# Side-chain swaps in a minibinder against RuvA

The target was the Holliday junction branch migration complex subunit RuvA from Candidatus Azambacteria.

Target sequence: MISRLKGILETKAEKYVIMDIGGIGFKVFVSAATLENLPAAGQSATLHTHLNVREDALELYGFLTQEELNFFELLITVSGVGPRVALGVLSIAPVKTLAPAIARGEVEFLTKVSGIGTKIAQKIILELKDKIIKLGFEAGEAATLEDYEVIDALIGLGYTPSQARRAVRNLPKEIKGVEKRIKEALKTLGK

Starting binder sequence: LEAQFRRTLRRYLRAAANYERQMRRLVDGPFSDRVFYRLRRDHRRRVRRFKARFLQLLREMEQ

Computed backbone of the complex, before any changes:
Amino acid sequence: MISRLKGILETKAEKYVIMDIGGIGFKVFVSAATLENLPAAGQSATLHTHLNVREDALELYGFLTQEELNFFELLITVSGVGPRVALGVLSIAPVKTLAPAIARGEVEFLTKVSGIGTKIAQKIILELKDKIIKLGFEAGEAATLEDYEVIDALIGLGYTPSQARRAVRNLPKEIKGVEKRIKEALKTLGK
Amino acid sequence: LEAQFRRTLRRYLRAAANYERQMRRLVDGPFSDRVFYRLRRDHRRRVRRFKARFLQLLREMEQ
Repeated sequence: MISRLKGILETKAEKYVIMDIGGIGFKVFVSAATLENLPAAGQSATLHTHLNVREDALELYGFLTQEELNFFELLITVSGVGPRVALGVLSIAPVKTLAPAIARGEVEFLTKVSGIGTKIAQKIILELKDKIIKLGFEAGEAATLEDYEVIDALIGLGYTPSQARRAVRNLPKEIKGVEKRIKEALKTLGK
Repeated sequence: LEAQFRRTLRRYLRAAANYERQMRRLVDGPFSDRVFYRLRRDHRRRVRRFKARFLQLLREMEQ
């Protein structure tokens, strides 16, 4: 729903910022690393956002890059990993470090995050190892989770992950729906 | 031809989902090497046929 905000940083607090967009203040939760890399209050900023919908709250989580947002959204798909825990994972290392470690099955660094015990760390490795590889997080050109079904279908037909990601990345934005996106990607790959 | 492509694509996606379910069941239960290799071989053959059919239909739709 809300995937990006561009506006004036009104407030920088310990765990969130307030962004003013045309007179509307948005509270956006961010990592400590993101806070350090944001400009001073009063200046313009752009955040990639995830809207977390709860029965009693709407929460925005903000990231400096699309890759960080994509990785956050992947993390929260794991049972027992909520937005706060996922921010904790992104606070211990950059995606370029986290993704290869998960792909290799390295569990020990994850247990250092508050709210992640051995069982949750193992679940993260089990559920995300293949998705991290297929989505291209190790290559630094990660696709979105929304593209996973299309990419996975193409890999299942025998195309390489790189071929599948490239084909999907090159699709015109107006092409919507999994079936249509697979069809159009196959046209490119079949040449 | 558009309808044929859509039907074939849905059949491929269903076959892929069924294969994943069969492999998950095999891993969660008593594991058999014979069953594993048979399922994988049959699925690989099925996938090759789907891929060939997709490429054929796409070529025909360009004409």

All structures and binding outcomes described here were computed, and none was measured.

## 1. Y12F and F50S

The first mutant changed the binder's Y to F at position 12 in helix 1 and F to S at position 50 in helix 2. Neither old residue had assignable contacts, as the starting binder could not be placed reliably. The swaps were predicted to make it bind worse, and it remained the parent sequence. The mutant's placement was also uncertain, so contacts could not explain the result.

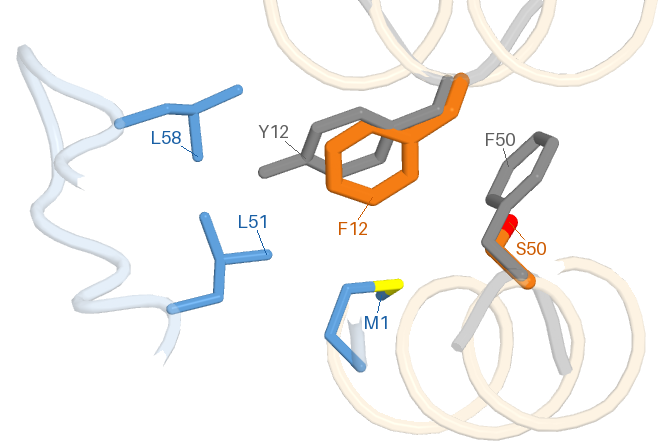
Y12F and F50S with target M1, L51 and L58, the old binder overlaid on the new pose (old side chains gray, new ones orange, target residues blue). The close-ups each come from a single predicted structure, whose polar contacts are dashed; the text goes by what most predictions agree on, which may be fewer bonds.

## 2. E2Q, V47L and K51H

This mutant swapped E to Q at position 2 in helix 1, with V to L at 47 and K to H at 51 in helix 2, all without known partners. The complex was expected to form less readily, and the swaps were dropped. Two charges had been removed, but no dependable pose showed whether that mattered.

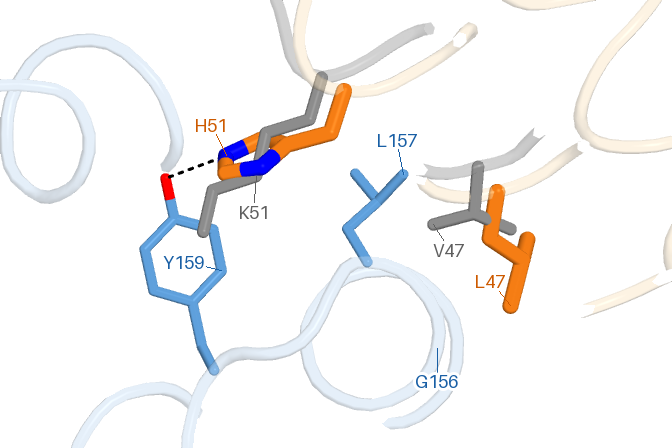
K51H and V47L with target G156, L157 and Y159.

## 3. Y37R, K51R and A52R

Helix 2, its contacts still undefined, received Y to R at position 37, K to R at 51 and A to R at 52. The prediction was a looser binder than the parent sequence, which was retained. The added positive charge brought no reliable pose, leaving the cause unclear.

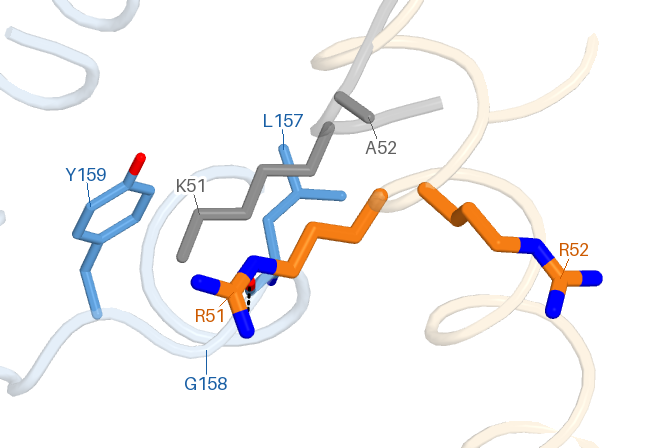
K51R and A52R with target L157, G158 and Y159.

## 4. F31W and F50L

Two binder residues without established contacts were swapped: F to W at position 31 in the loop and F to L at 50 in helix 2. The predicted outcome was a large gain of affinity, and this mutant became the parent sequence. It adopted a credible pose, with W31 against target T118, K119 and Q122, while L50 had no consistent partner. The broad indole may have seated the loop, or leucine may have suited the binder's fold; their contributions were not separated.

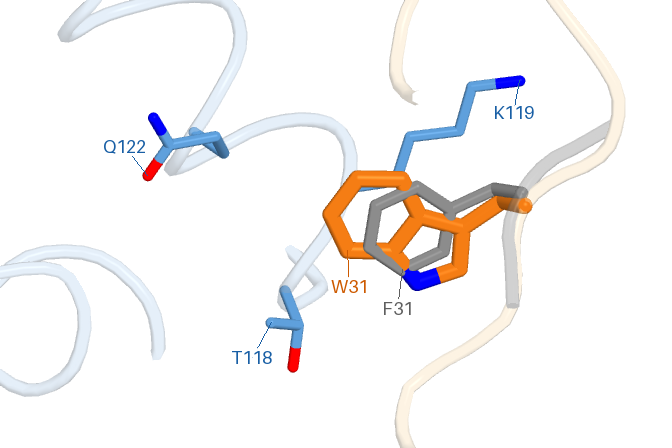
F31W with target T118, K119 and Q122, the old binder overlaid on the new pose.

## 5. G29R, W31L and F36D

The swaps were G to R at position 29, W to L at 31 and F to D at 36. In the binder's loop, G29 had grazed target K119 and W31 had covered T118, K119 and Q122; F36 in helix 2 had rested on target V107, T118 and Q122. The modelled association deteriorated sharply, and the parent sequence stood. The pose became uncertain, plausibly because neighbouring aromatic contacts were removed together, although lost glycine flexibility could have contributed.

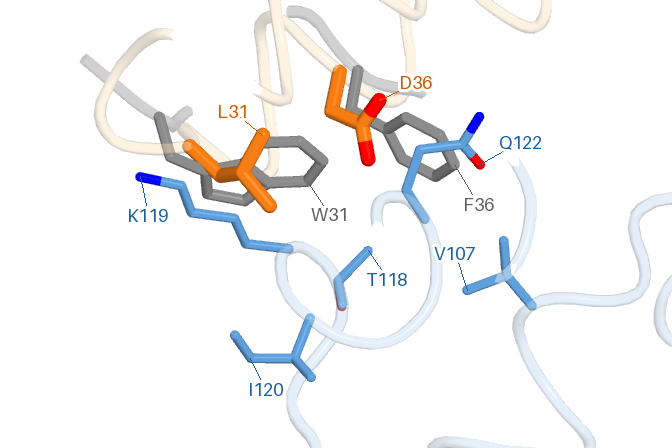
W31L and F36D with target V107, T118, K119, I120 and Q122, the mutant overlaid on the earlier pose.

## 6. L13I, M23N and Y37L

This mutant carried L to I at position 13, M to N at 23 and Y to L at 37. Binder M23 in helix 1 had lain against target Q122 and L126, whereas L13 had only brushed target A153 and I182, and Y37 target E108 and T118. The swaps made predicted binding far worse and were discarded. No trustworthy pose remained. Placing a short polar amide beside target L126 was a plausible cause, though it was not tested alone.

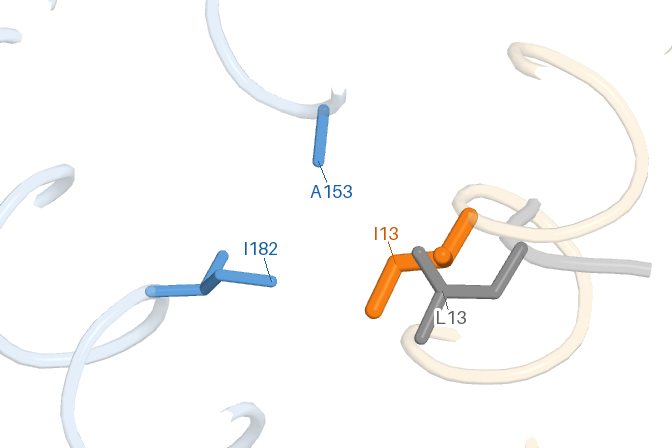
L13I with target A153 and I182.

## 7. R6Q and L39I

The binder next underwent R to Q at position 6 in helix 1 and L to I at 39 in helix 2. R6 had just reached target E179, and L39 had lacked a regular partner. The complex was predicted to form more readily, and both swaps entered the parent sequence. Q6 still only skimmed E179 and I39 made no lasting contact, so the contacts did not explain the gain.

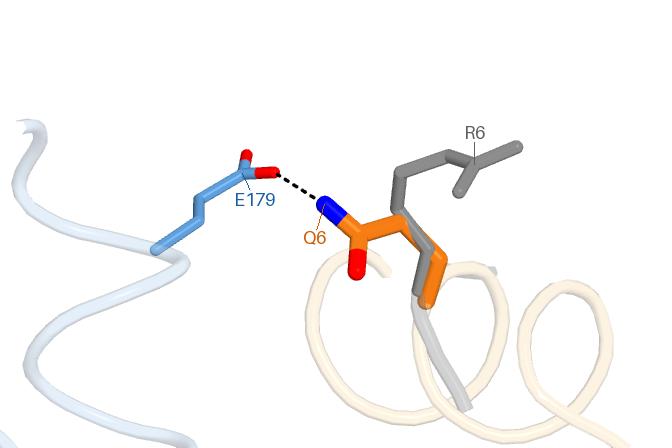
R6Q with target E179.

## 8. R10A and W31D

Here R to A at position 10 accompanied W to D at 31. Binder R10 in helix 1 had formed a salt bridge with target E179, while W31 had covered target T118, K119 and Q122 and hydrogen-bonded to T118. The mutant was modelled as a far looser binder and set aside. It could not be positioned reliably, perhaps because alanine could not maintain the ion pair and aspartate could not replace the ring's surface.

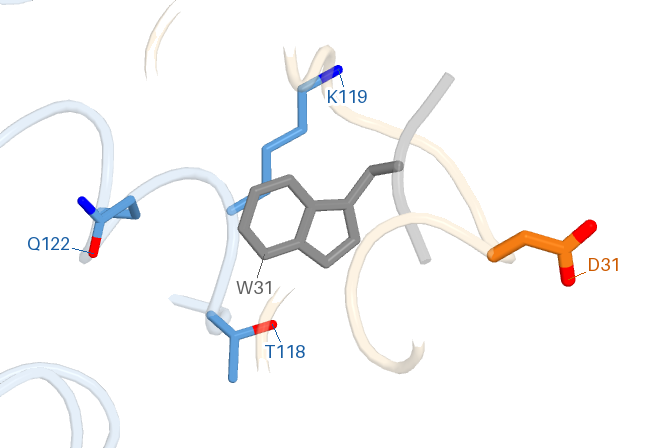
W31D with target T118, K119 and Q122, the mutant overlaid on the earlier pose.

## 9. R40L and L55K

Helix 2 received R to L at position 40 and L to K at 55. R40 had made a salt bridge with target E108, and L55 had lightly touched target Y159 and G190. A large loss of affinity was predicted, leaving the parent sequence unchanged. The mutant had no well-defined placement. Removing the charge opposite E108 seemed the likelier cause, but the new lysine could not be excluded.

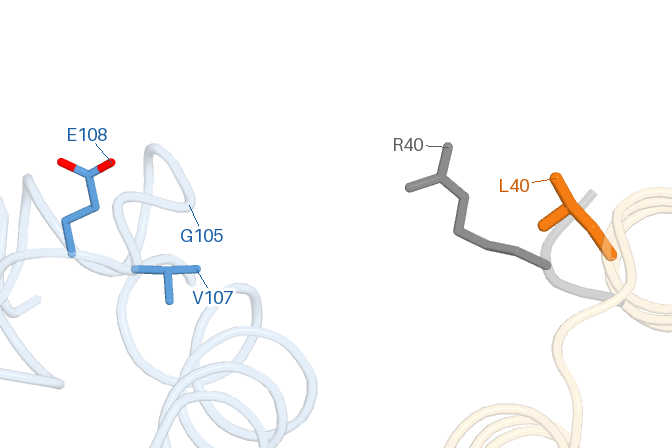
R40L with target G105, V107 and E108.

## 10. Q6S, L13K and F54M

The swaps were Q to S at position 6, L to K at 13 and F to M at 54. Binder Q6 had grazed target E179, L13 had skimmed target A153, E179 and I182, and F54 in helix 2 had pressed against target L157 and L186. The computed association improved, and all three were carried forward. S6 hydrogen-bonded to E179, K13 brushed target V178, and M54 retained L157 while binder F5 gained contact with L186. The new bond or the rearranged nonpolar packing may have helped.

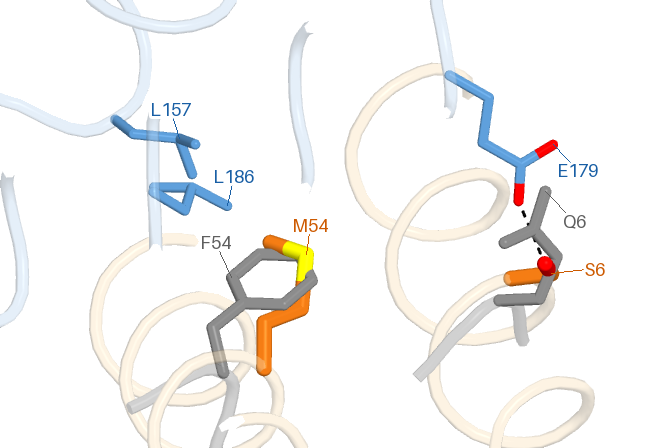
F54M and Q6S with target L157, E179 and L186.

## 11. S6R and D33E

This mutant combined S to R at position 6 with D to E at 33 in helix 2. S6 had hydrogen-bonded to target E179, and D33 had scarcely reached target T118. The binder was predicted to bind about as before, and the parent sequence was kept. R6 only brushed E179, but binder R10 settled against that residue and E33 against T118. These contacts may have offset the lost bond, or the bond may have contributed little.

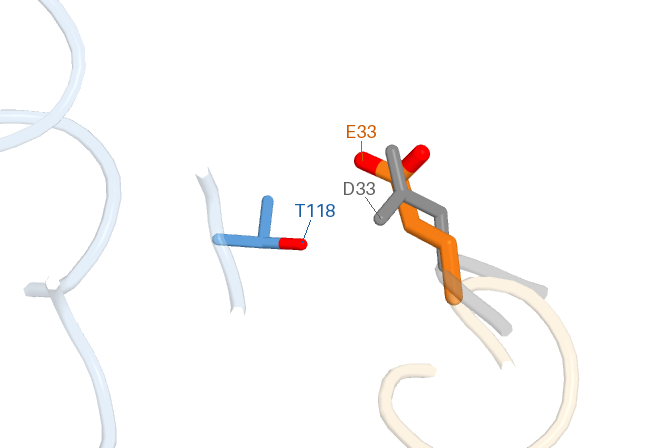
D33E with target T118.

## 12. S6R and W31F

S to R at position 6 was next paired with W to F at 31, replacing the binder's hydrogen-bond donor to target E179 and its ring over target T118, K119 and Q122. The complex was expected to form about as readily, and neither swap was adopted. R6 grazed E179, F31 kept T118 and K119 but not Q122, and binder G29 lost its backbone hydrogen bond to K119. Phenylalanine apparently sufficed in this background, cautioning against crediting tryptophan alone for mutant 4.

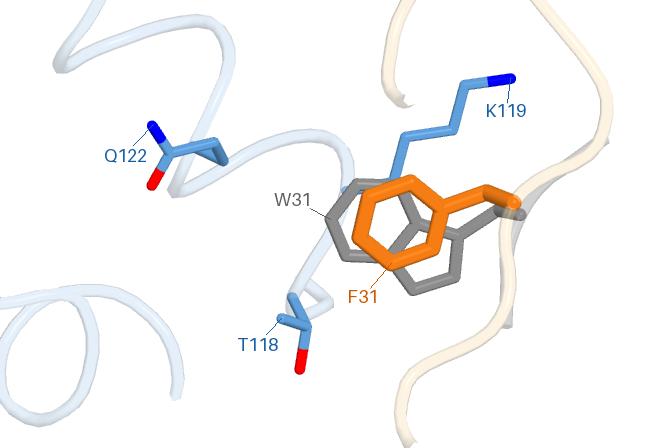
W31F with target T118, K119 and Q122.

## 13. S6L and W31Y

The same binder residues, with the same partners, were swapped S to L at position 6 and W to Y at 31. The model indicated a much looser binder, so the parent sequence stayed. Binder L6 and R10 lay against target E179, but Y31 made no persistent contact. Binder M23 lost its packing with target Q122 and L126, and binder V27 with Q122. Since phenylalanine had been tolerated, the tyrosine hydroxyl may have unsettled this region, although L6 could have shared responsibility.

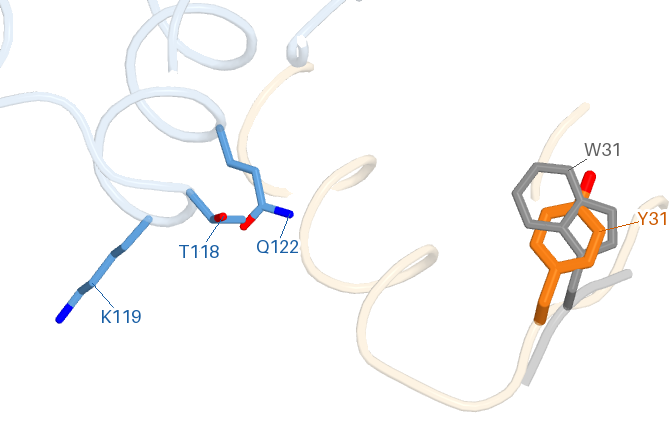
W31Y with target T118, K119 and Q122.

## 14. K13L and I39L

This mutant restored starting residues through K to L at position 13 and I to L at 39. K13 had lightly touched target V178, and I39 had had no stable partner. Essentially no change in affinity was predicted, and the swaps were not retained. Binder L13 leaned on target I182 and binder R10 on target E179, while L39 stayed unengaged. Both positions seemed tolerant of these alternatives.

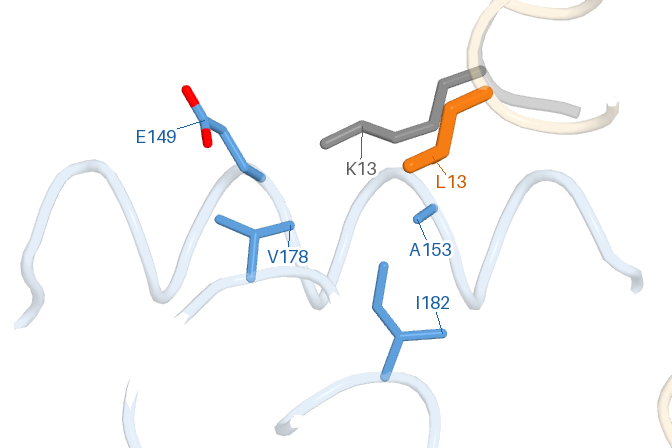
K13L with target E149, A153, V178 and I182.

## 15. E2Q and R44Y

The swaps were E to Q at position 2 in helix 1 and R to Y at 44 in helix 2. E2 had formed a salt bridge with target K183, and R44 had grazed target G105. The predicted association deteriorated greatly, and the parent sequence was retained. Q2 hydrogen-bonded to K183, while Y44 skimmed target R104 and G105. A neutral amide may have been a poor substitute for the ion pair, though the swap at 44 also removed a charge.

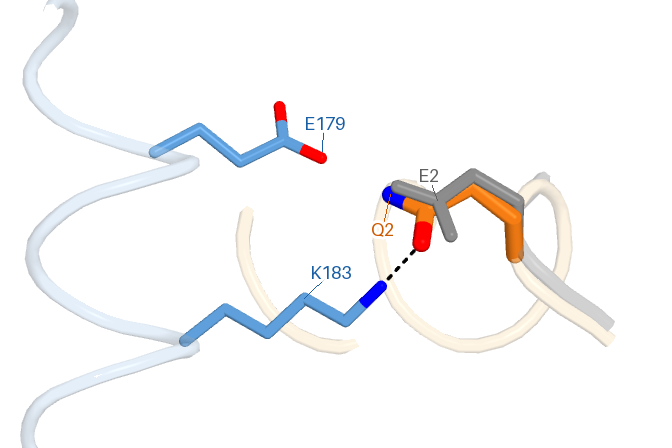
E2Q with target E179 and K183.

## The preferred design and its interface

Mutant 10 was the best overall, with a confidently modelled interface and far better predicted binding than the start. It differed from the start by R6S, L13K, F31W, L39I, F50L and F54M.

Final binder sequence: LEAQFSRTLRRYKRAAANYERQMRRLVDGPWSDRVFYRIRRDHRRRVRRLKARMLQLLREMEQ

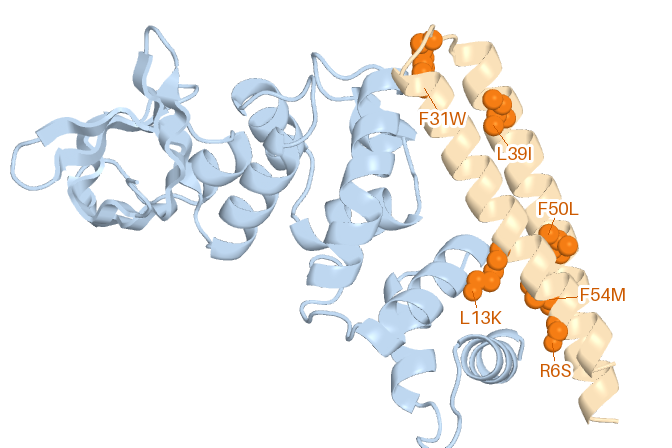
The whole final complex, with the target pale blue, the binder pale orange and side chains differing from the start as orange spheres.

The predictions favored a binder that covered two target patches with largely nonpolar side chains. At one, binder M23, V27, W31 and F36 spread over target V107, T118, K119, Q122 and L126, with the backbone of binder G29 bonded to K119. At the other, binder Y12, V47, K51 and M54 gathered around target L157, while binder F5, L9 and L58 lined the target helix bearing I182, K183 and L186. Binder Y12 and K51 also hydrogen-bonded to the target backbone at A153 and L157, respectively. Complementary charges completed the interface, pairing binder E2, R24 and R40 with target K183, E127 and E108.

Because every mutant combined swaps, preferences at single positions remained inferences. On the binder, the predictions favored W or F at 31, hydrophobic side chains at 23 and 36, an acid at 2 and a base at 40. They tolerated S or R at 6, K or L at 13 and I or L at 39. They disfavored mutants that put L, D or Y at 31, made 23 or 36 polar, or removed the charge at 2 or 40.